# Substitutions in a minibinder against ribosomal protein uL10

The target is large ribosomal subunit protein uL10 from Betaproteobacteria.

Target sequence: MSLNLEQKKAVVAEVSEQVAQAQAIVLAEYRGIEVGDMTKLRAEARKSGVYLRVLKNTLVRRAVDGTQFSGLANDMVGPLVFGISADPVAAAKVLNNFAKANDKFVIKAGALPGKVLDAKGVQSLATLPSREELLAKLLGTMQAPVAQFVRTLNEVPTKFARGLAAVRDQKQAA

Starting binder sequence: DDEDEEREIYAIVQLVAILQIIKALVEALKNSDDKEERRTIRKELRQALRLLEIMRDEFGADDRMVRVFKRRIEEAERAV

In silico complex, binder last:
């Protein structure tokens, strides 16, 4: 179904807001994925703080135009699902893990601020420590008050607050 | 080459992480009225900026990466 002009503006505004908060975008081909599996992917995305949506490429191109992700527009061809996250590795981890379990789900490209990634780059990004793990490593080089601020400031995505606590508990238990 | 690509990806992820801390500290400073809290926030912001400088030196991040995050770095420097 095509959207009318007001609906298209609303979608672009929503995606633009996500892109403004984003530190990573990943796009994948999803043809042939069963509805049940897509539902599982959407649940994993919500759990990990990843905005996941099938979007028309022209609307996403408008949303990334003039941003640090604008170079990704060249890869927006064919029917795609988009994963957008404020965590630099979360979208890559969620979509890459799903692709490993679902041969028809193919990572096409991604981007970090100012850097476009091919499928191999997205795979490499997926193996890096999560934002929570990396922040925990950085906190080990900072004074204790920083830990309290990081925890408080991650309130906007409440999912990250749980992740940070889990990583810190694991590190101290070792 | 592939090793340079992985190093660049890793450096970007690290810069993103520290810049997210810096952004959050600036926002906390804007929303704080308590003198002691504000002093602590500024102290932590200075430490985060110093860590950013160390990361640039240790990982050999070139001027292109610094330019990508230039506006966020400048905002943080003004806040201290």
């Amino acid at each position: 179904m095509s959207l009318n002009l007001e609906q298209k503006k609303a979608v672009v505004a929503e995606v633009s807001e996500q892109v403004a908060q984003a530190q990573a975008i990943v796009l994948a081909e999803y043809r042939g994925i069963e509805v049940g599996d897509m539902t599982k992917l959407r649940a994993e995305a919500r759990k990990s703080g990843v905005y996941l949506r099938v979007l028309k490429n022209t609307l996403v191109r408008r949303a990334v135009d003039g941003t640090q992700f604008s170079g990704l527009a060249n890869d927006m061809v064919g029917p795609l699902v988009f994963g957008i996250s404020a965590d630099p590795v979360a979208a890559a981890k969620v979509l890459n893990n799903f692709a490993k379990a679902n041969d028809k789900f193919v990572i096409k490209a991604g981007a970090l601020p100012g850097k476009v990634l091919d499928a191999k780059g997205v795979q490499s990004l997926a193996t890096l420590p999560s934002r929570e793990e990396l922040l925990a490593k950085l906190l080990g080089t900072m004074q204790a008050p920083v830990a309290q601020f990081v925890r408080t400031l991650n309130e906007v995505p409440t999912k990250f607050a749980r992740g940070l606590a889990a990583v810190r508990d694991q590190k101290q238990a070792a | 080459d592939d090793e340079d690509e992985e190093r660049e990806i890793y450096a970007i992820v690290q810069l993103v992480a520290i810049l997210q801390i810096i952004k959050a500290l600036v926002e906390a400073l804007k929303n704080s009225d308590d003198k002691e809290e504000r002093r602590t926030i500024r102290k932590e912001l200075r430490q985060a900026l110093r860590l950013l400088e160390i990361m640039r030196d240790e990982f050999g991040a070139d001027d292109r990466m610094v330019r990508v995050f230039k506006r966020r770095i400048e905002e943080a420097e003004r806040a201290v």

All structures here are models, so every effect on binding is a prediction rather than a measurement.

## Helices 1 and 2

Is I9F/A24I likely to strengthen binding? In the starting binder, the first baseline, I9 rests against the target's L117, G121 and L125, while A24, also on helix 1, has no lasting contact. No, it probably weakens it. The mutant cannot be placed reliably on the target. A phenyl ring may be too bulky where isoleucine fits, but A24I could share the blame.

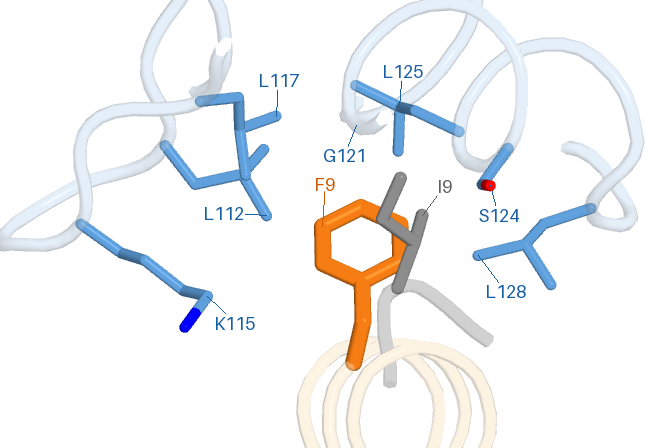
I9F near the target's L117, G121 and L125, with the old side chain gray, the new one orange and target residues blue. In every panel, a dashed line is a polar contact in that particular model; some don't hold up in repeat predictions, and the text doesn't count them.

Is T40I likely to make the binder stickier toward the target? T40, on binder helix 2, lies against the target's F149. No, binding is likely unchanged, and the baseline stays. I40 holds no contact, while the binder's A17 picks up the target's L135. The loss and gain may offset each other.

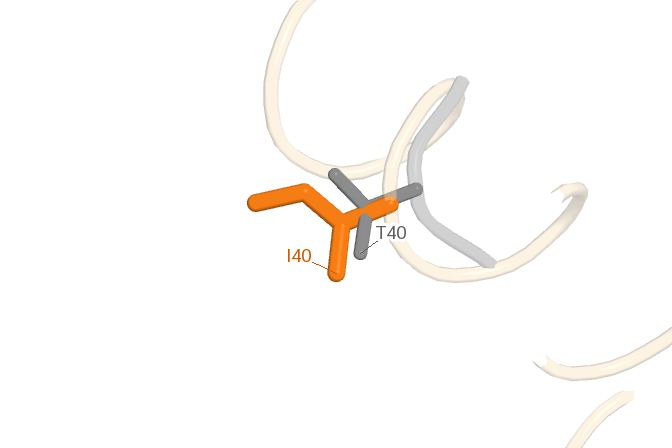
T40I, with no target residue close enough to draw.

How does L51I affect affinity? L51, on binder helix 2, only grazes the target's L138 and T141. There is no discernible effect on predicted affinity, so L51 stays. I51 sits clear of the target, and the binder's L25 leaves the target's F149, suggesting that these contacts contribute little.

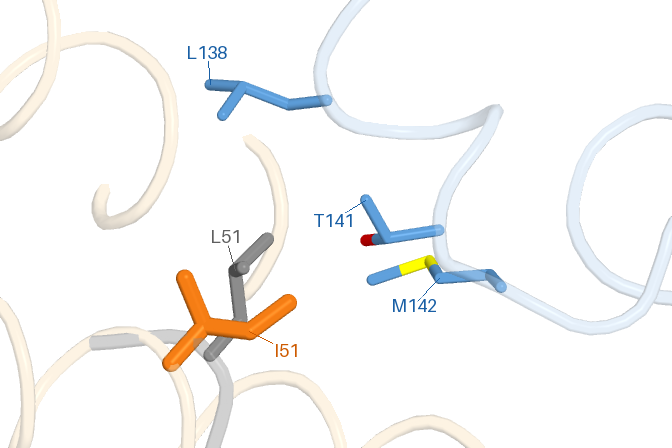
L51I near the target's L138, T141 and M142.

Is A28E/E37A likely to strengthen binding? Neither A28 on binder helix 1 nor E37 on helix 2 has a steady partner on the target. Yes, likely, and this mutant becomes the baseline. The binder shifts, so that A24 meets the target's F160 and E28 brushes it, while A37 remains free. The binder's E6 loses its hydrogen bond to the target's S124, and its L25 leaves F149. These changes do not clearly explain the gain or single out either substitution.

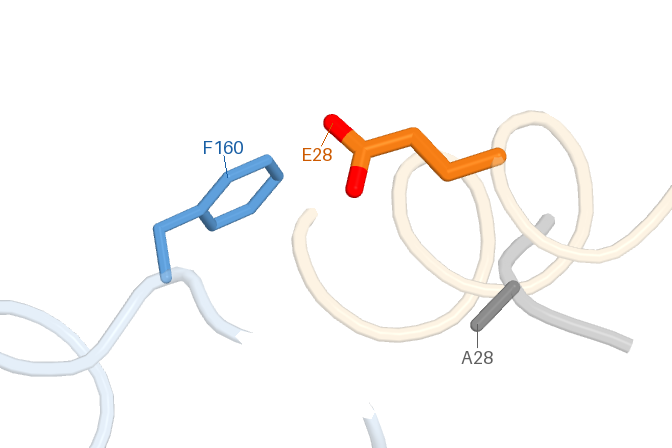
A28E beside the target's F160.

## Helix 3, with helix 1 and a loop

Is F69H likely to make the binder stickier? F69, on binder helix 3, sits against the target's P113. No, likely far less sticky, and the baseline stands. No dependable binding pose emerges. Phenylalanine offers proline a broad nonpolar face, and the smaller, more polar histidine presumably covers it poorly.

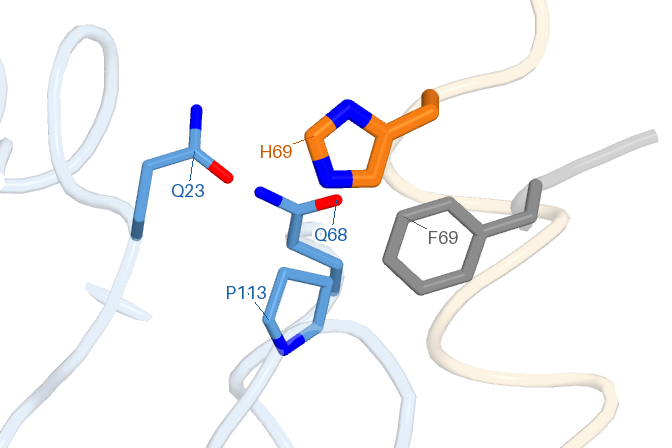
F69H near the target's Q23, Q68 and P113.

What does I21G/D34E do to affinity? I21, on binder helix 1, lightly touches the target's F160, and D34 lies in a loop without a regular contact. Predicted affinity falls sharply, so both substitutions are dropped. The models find no convincing pose. Glycine removes a hydrophobic side chain and tends to loosen helices, making it the likelier cause, though the two changes are not separated.

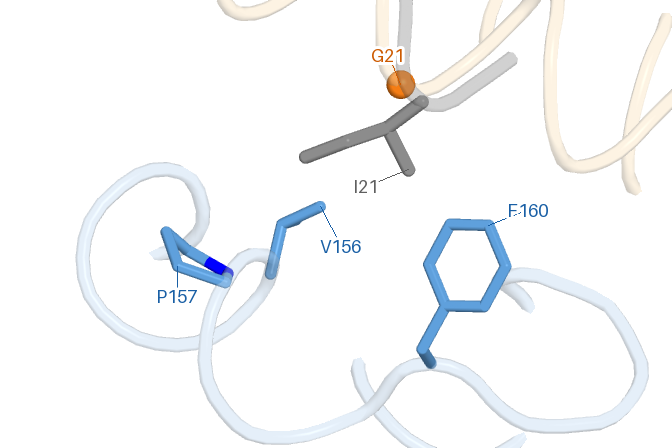
I21G near the target's V156, P157 and F160.

Is M65V likely to strengthen binding? M65, on binder helix 3, packs against the target's G114, and their backbones share a hydrogen bond. Yes, likely, and V65 joins the baseline. The binder moves: V65 touches both G114 and K115 of the target without that hydrogen bond, and the binder's A24 leaves the target's F160. A short, less flexible side chain may nestle better against this loop and the adjoining strand.

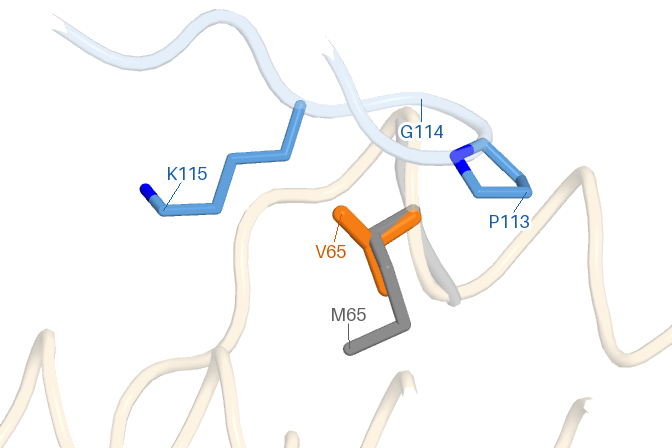
M65V beside the target's P113, G114 and K115.

## The helix 1 contact with the target's L112 and K115

Is I12W/F59Y likely to make the binder stickier? The binder's I12 packs between the target's L112 and K115, while F59, on helix 2, has no stable contact. No, likely much less sticky, and the mutant is set aside. Its placement on the target becomes uncertain. Tryptophan may overfill the space at position 12, although this pair alone cannot establish that.

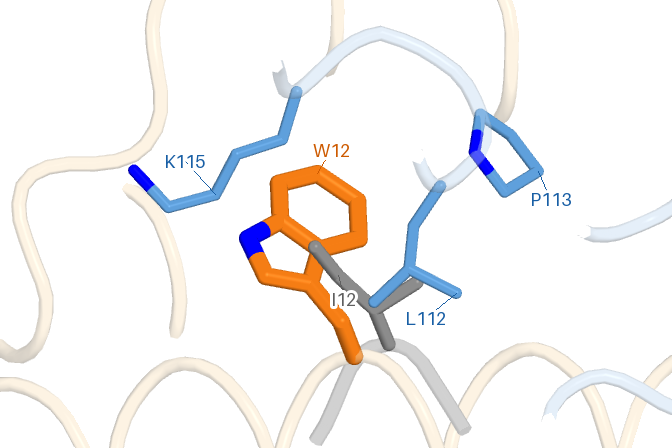
I12W near the target's L112, P113 and K115.

How does affinity respond to I12A/E58K? Again the binder gives up I12 and its contacts with the target's L112 and K115, this time along with E58, a helix 2 residue with no steady partner. Expected affinity drops steeply, leaving the baseline in place. There is no trustworthy pose. Alanine may leave a gap where isoleucine fits closely, and the charge reversal at position 58 could add a cost.

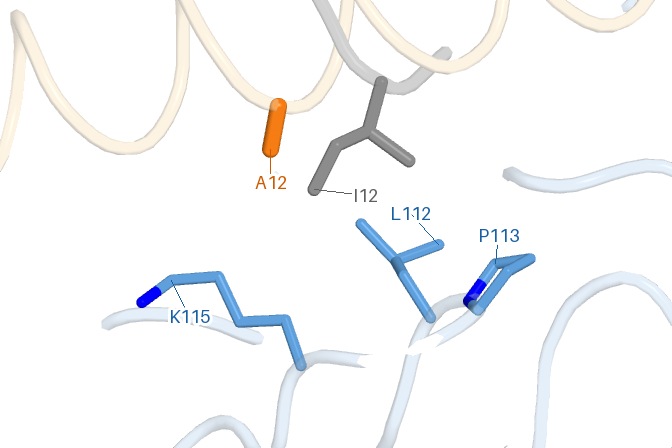
I12A near the target's L112, P113 and K115.

Is I12L/V68E likely to strengthen binding? Besides exchanging the binder's I12 for its isomer, this replaces V68 on helix 3, which rests on the target's Q68 and P113. No, it probably weakens it greatly, and neither change is kept. Once more no reliable pose is found. Leucine branches differently, and glutamate brings a charge to a largely nonpolar contact. Larger, smaller and equal-sized replacements together suggest that isoleucine's shape matters, but each comes with a second substitution.

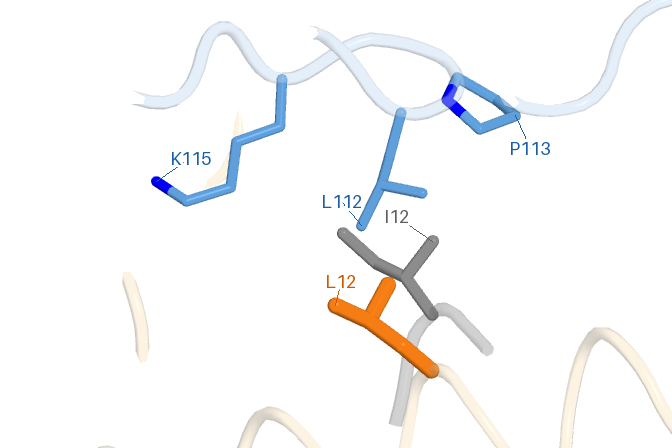
I12L near the target's L112, P113 and K115.

## Helix 2 and its neighbors

Is E58L likely to make the binder stickier? E58, on binder helix 2, makes no consistent contact with the target. No, likely less sticky, so E58 remains. L58 finds no partner either, yet the pose moves. The binder's Q20 gains a hydrogen bond to the target's R131, while its L51 leaves the target's V146 and its R72 loses a hydrogen bond to the target's Q68. The cost appears indirect, perhaps from putting a greasy side chain where a charged one suits the binder.

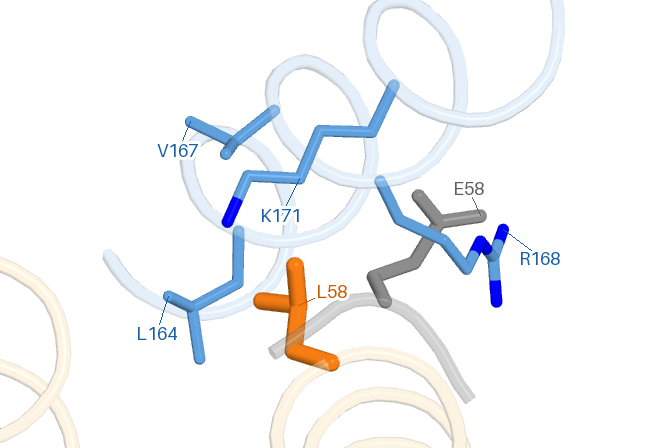
E58L with the target's L164, V167, R168 and K171.

What is the effect of E58Y/R72F on affinity? The binder's E58 has no steady contact, whereas R72, on helix 3, hydrogen-bonds to the target's Q23 and Q68 and lies against P113. Predicted affinity decreases greatly, and the baseline holds. The complex has no well-defined pose. Phenylalanine cannot make arginine's hydrogen bonds, a plausible cause, but every mutant lacking E58 has also fared worse.

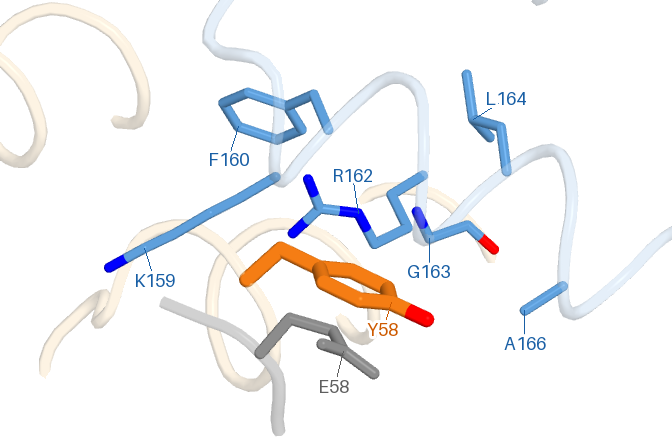
E58Y with the target's K159, F160, R162 and L164.

Is K43R/L51I likely to strengthen binding? Both sit on binder helix 2, where K43 has no lasting contact and L51 now packs against the target's V146. Yes, likely, and both enter the baseline. The binder resettles with R43 just reaching the target's T141 and I51 out of contact. The binder's V16 leaves the target's P113, and its R72 loses the hydrogen bond to the target's Q68. These contacts do not account for the gain. L51I alone was neutral on an earlier baseline, which hints at K43R or the combination without settling it.

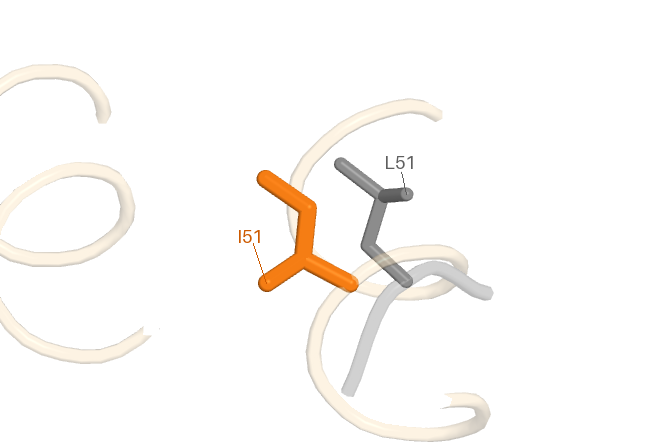
L51I, with no target residue near enough to show.

## Around the target's P113, and along helix 2

Is E6A/V16I/F69R likely to make the binder stickier? On binder helix 1, E6 skims the target's S124 and V16 packs against Q23 and P88; on helix 3, F69 covers the target's P113. No, likely far less sticky, and the set is discarded. A6 has no contact, I16 adds P113, and R69 trades P113 for a hydrogen bond to Q23.

As the pose shifts, the binder's V13 gains the target's L112 and its R64 gains a backbone hydrogen bond to the target's Q68. However, the binder's V65 and V68 come away from the target's P113–K115 stretch. Given F69H, the likeliest reading is that a polar residue at position 69 unseats helix 3.

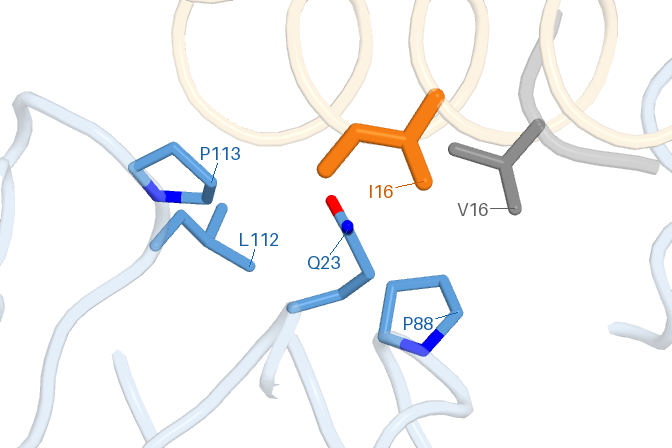
V16I among the target's Q23, P88, L112 and P113.

How does F59Y alone affect affinity? F59, on binder helix 2, has no steady contact with the target. Predicted affinity increases, and Y59 is carried forward. Tyrosine makes no contact either, so the interface offers no explanation; its hydroxyl may simply suit a partly exposed site. The result also points to I12W as the trouble in I12W/F59Y, although the baseline has since changed.

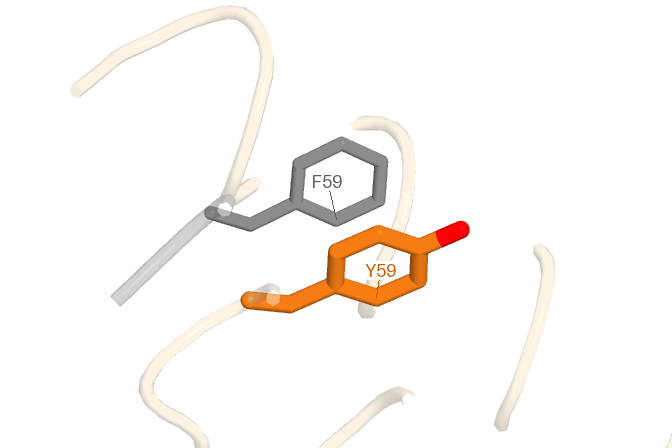
F59Y, with no target residue close enough to appear.

Is V16I/T40I/E44A likely to strengthen binding? V16, on binder helix 1, touches the target's Q23 and P88; on helix 2, T40 now rests on the target's M142 and E44 has no regular partner. Yes, likely, and all three join the baseline. I16 keeps both contacts and reaches P113, I40 only brushes M142 and P145, and A44 stays free. The binder's Y10 also gains the target's L134.

Isoleucine's extra carbon plausibly fills the space beside P113, though no mutant isolates it. Its presence here suggests that V16I was not the main problem in E6A/V16I/F69R.

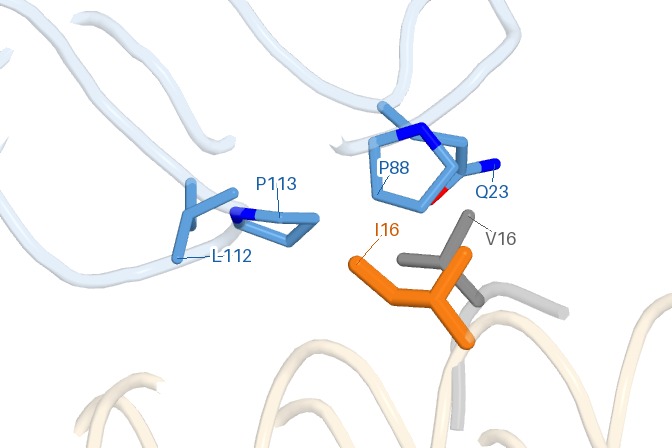
V16I beside the target's Q23, P88, L112 and P113.

Is R64E/V68I likely to make the binder stickier? On binder helix 3, R64 lies against the target's G114 and V68 against P113. No, binding is likely unchanged, and the baseline is retained. E64 and I68 keep the same partners, and the binder's D2 gains a packing contact with the target's K120. Position 64 probably touches through its carbon chain, with charge mattering little, while position 68 seems to accept either branched hydrophobic residue.

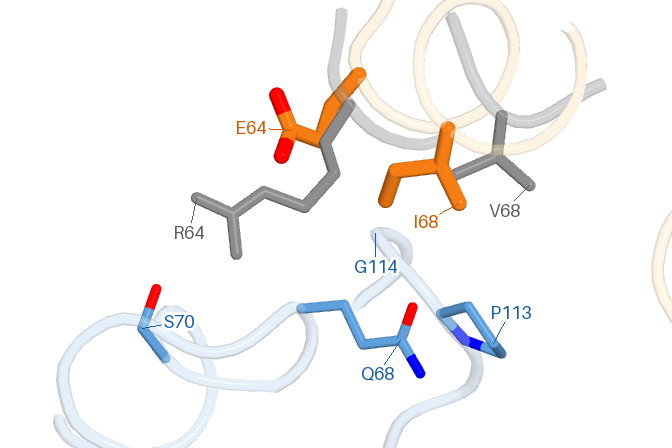
R64E/V68I near the target's Q68, S70, P113 and G114.

## The whole interface

The best design is the baseline reached with V16I/T40I/E44A, which also carries A28E/E37A, M65V, K43R/L51I and F59Y. It is predicted to bind far better than the starting binder, with a confidently modelled interface.

Final binder sequence: DDEDEEREIYAIVQLIAILQIIKALVEELKNSDDKEARRIIRRALRQALRILEIMRDEYGADDRVVRVFKRRIEEAERAV

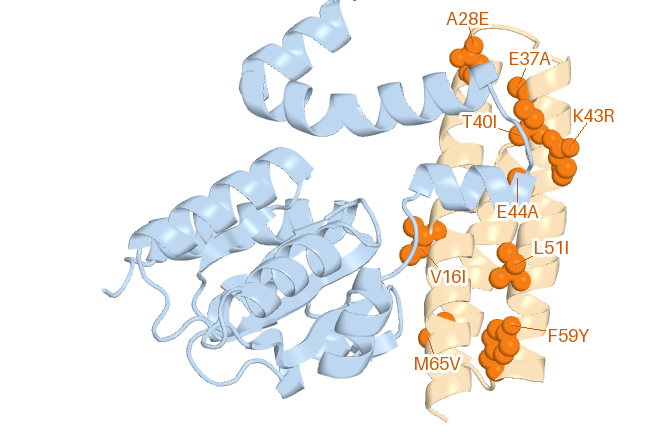
The final complex, with the target pale blue, the binder pale orange and side chains that differ from the start as orange spheres.

The predictions favor a hydrophobic stripe along binder helix 1. I9 meets the target's L117, G121 and L125, I12 meets L112 and K115, and I16 meets Q23, P88 and P113. The binder's Y10, V13, A17, I18 and I21 extend the stripe across the target's L128, L134, L135, L138 and L139. At the edges, the binder's D2 forms a salt bridge with the target's K120, its E5 and E8 pair with K115, and its Q20 hydrogen-bonds to R131. These polar contacts are not tested by substitution.

On helix 3, the models favor nonpolar cover for the target's P113 and G114: a compact valine at binder position 65, valine or isoleucine at 68, and phenylalanine at 69. Beside them, the binder's R72 hydrogen-bonds to the target's Q23 and Q68. Helix 2 contributes little direct contact, yet the predictions prefer glutamate at 58 and tyrosine at 59.

The clearest things to avoid are a polar residue at binder position 69 and leucine at 58. On the less certain evidence of paired substitutions, the predictions also disfavor replacing I12, an aromatic ring at 9 or 72, glycine at 21 and an acidic side chain at 68.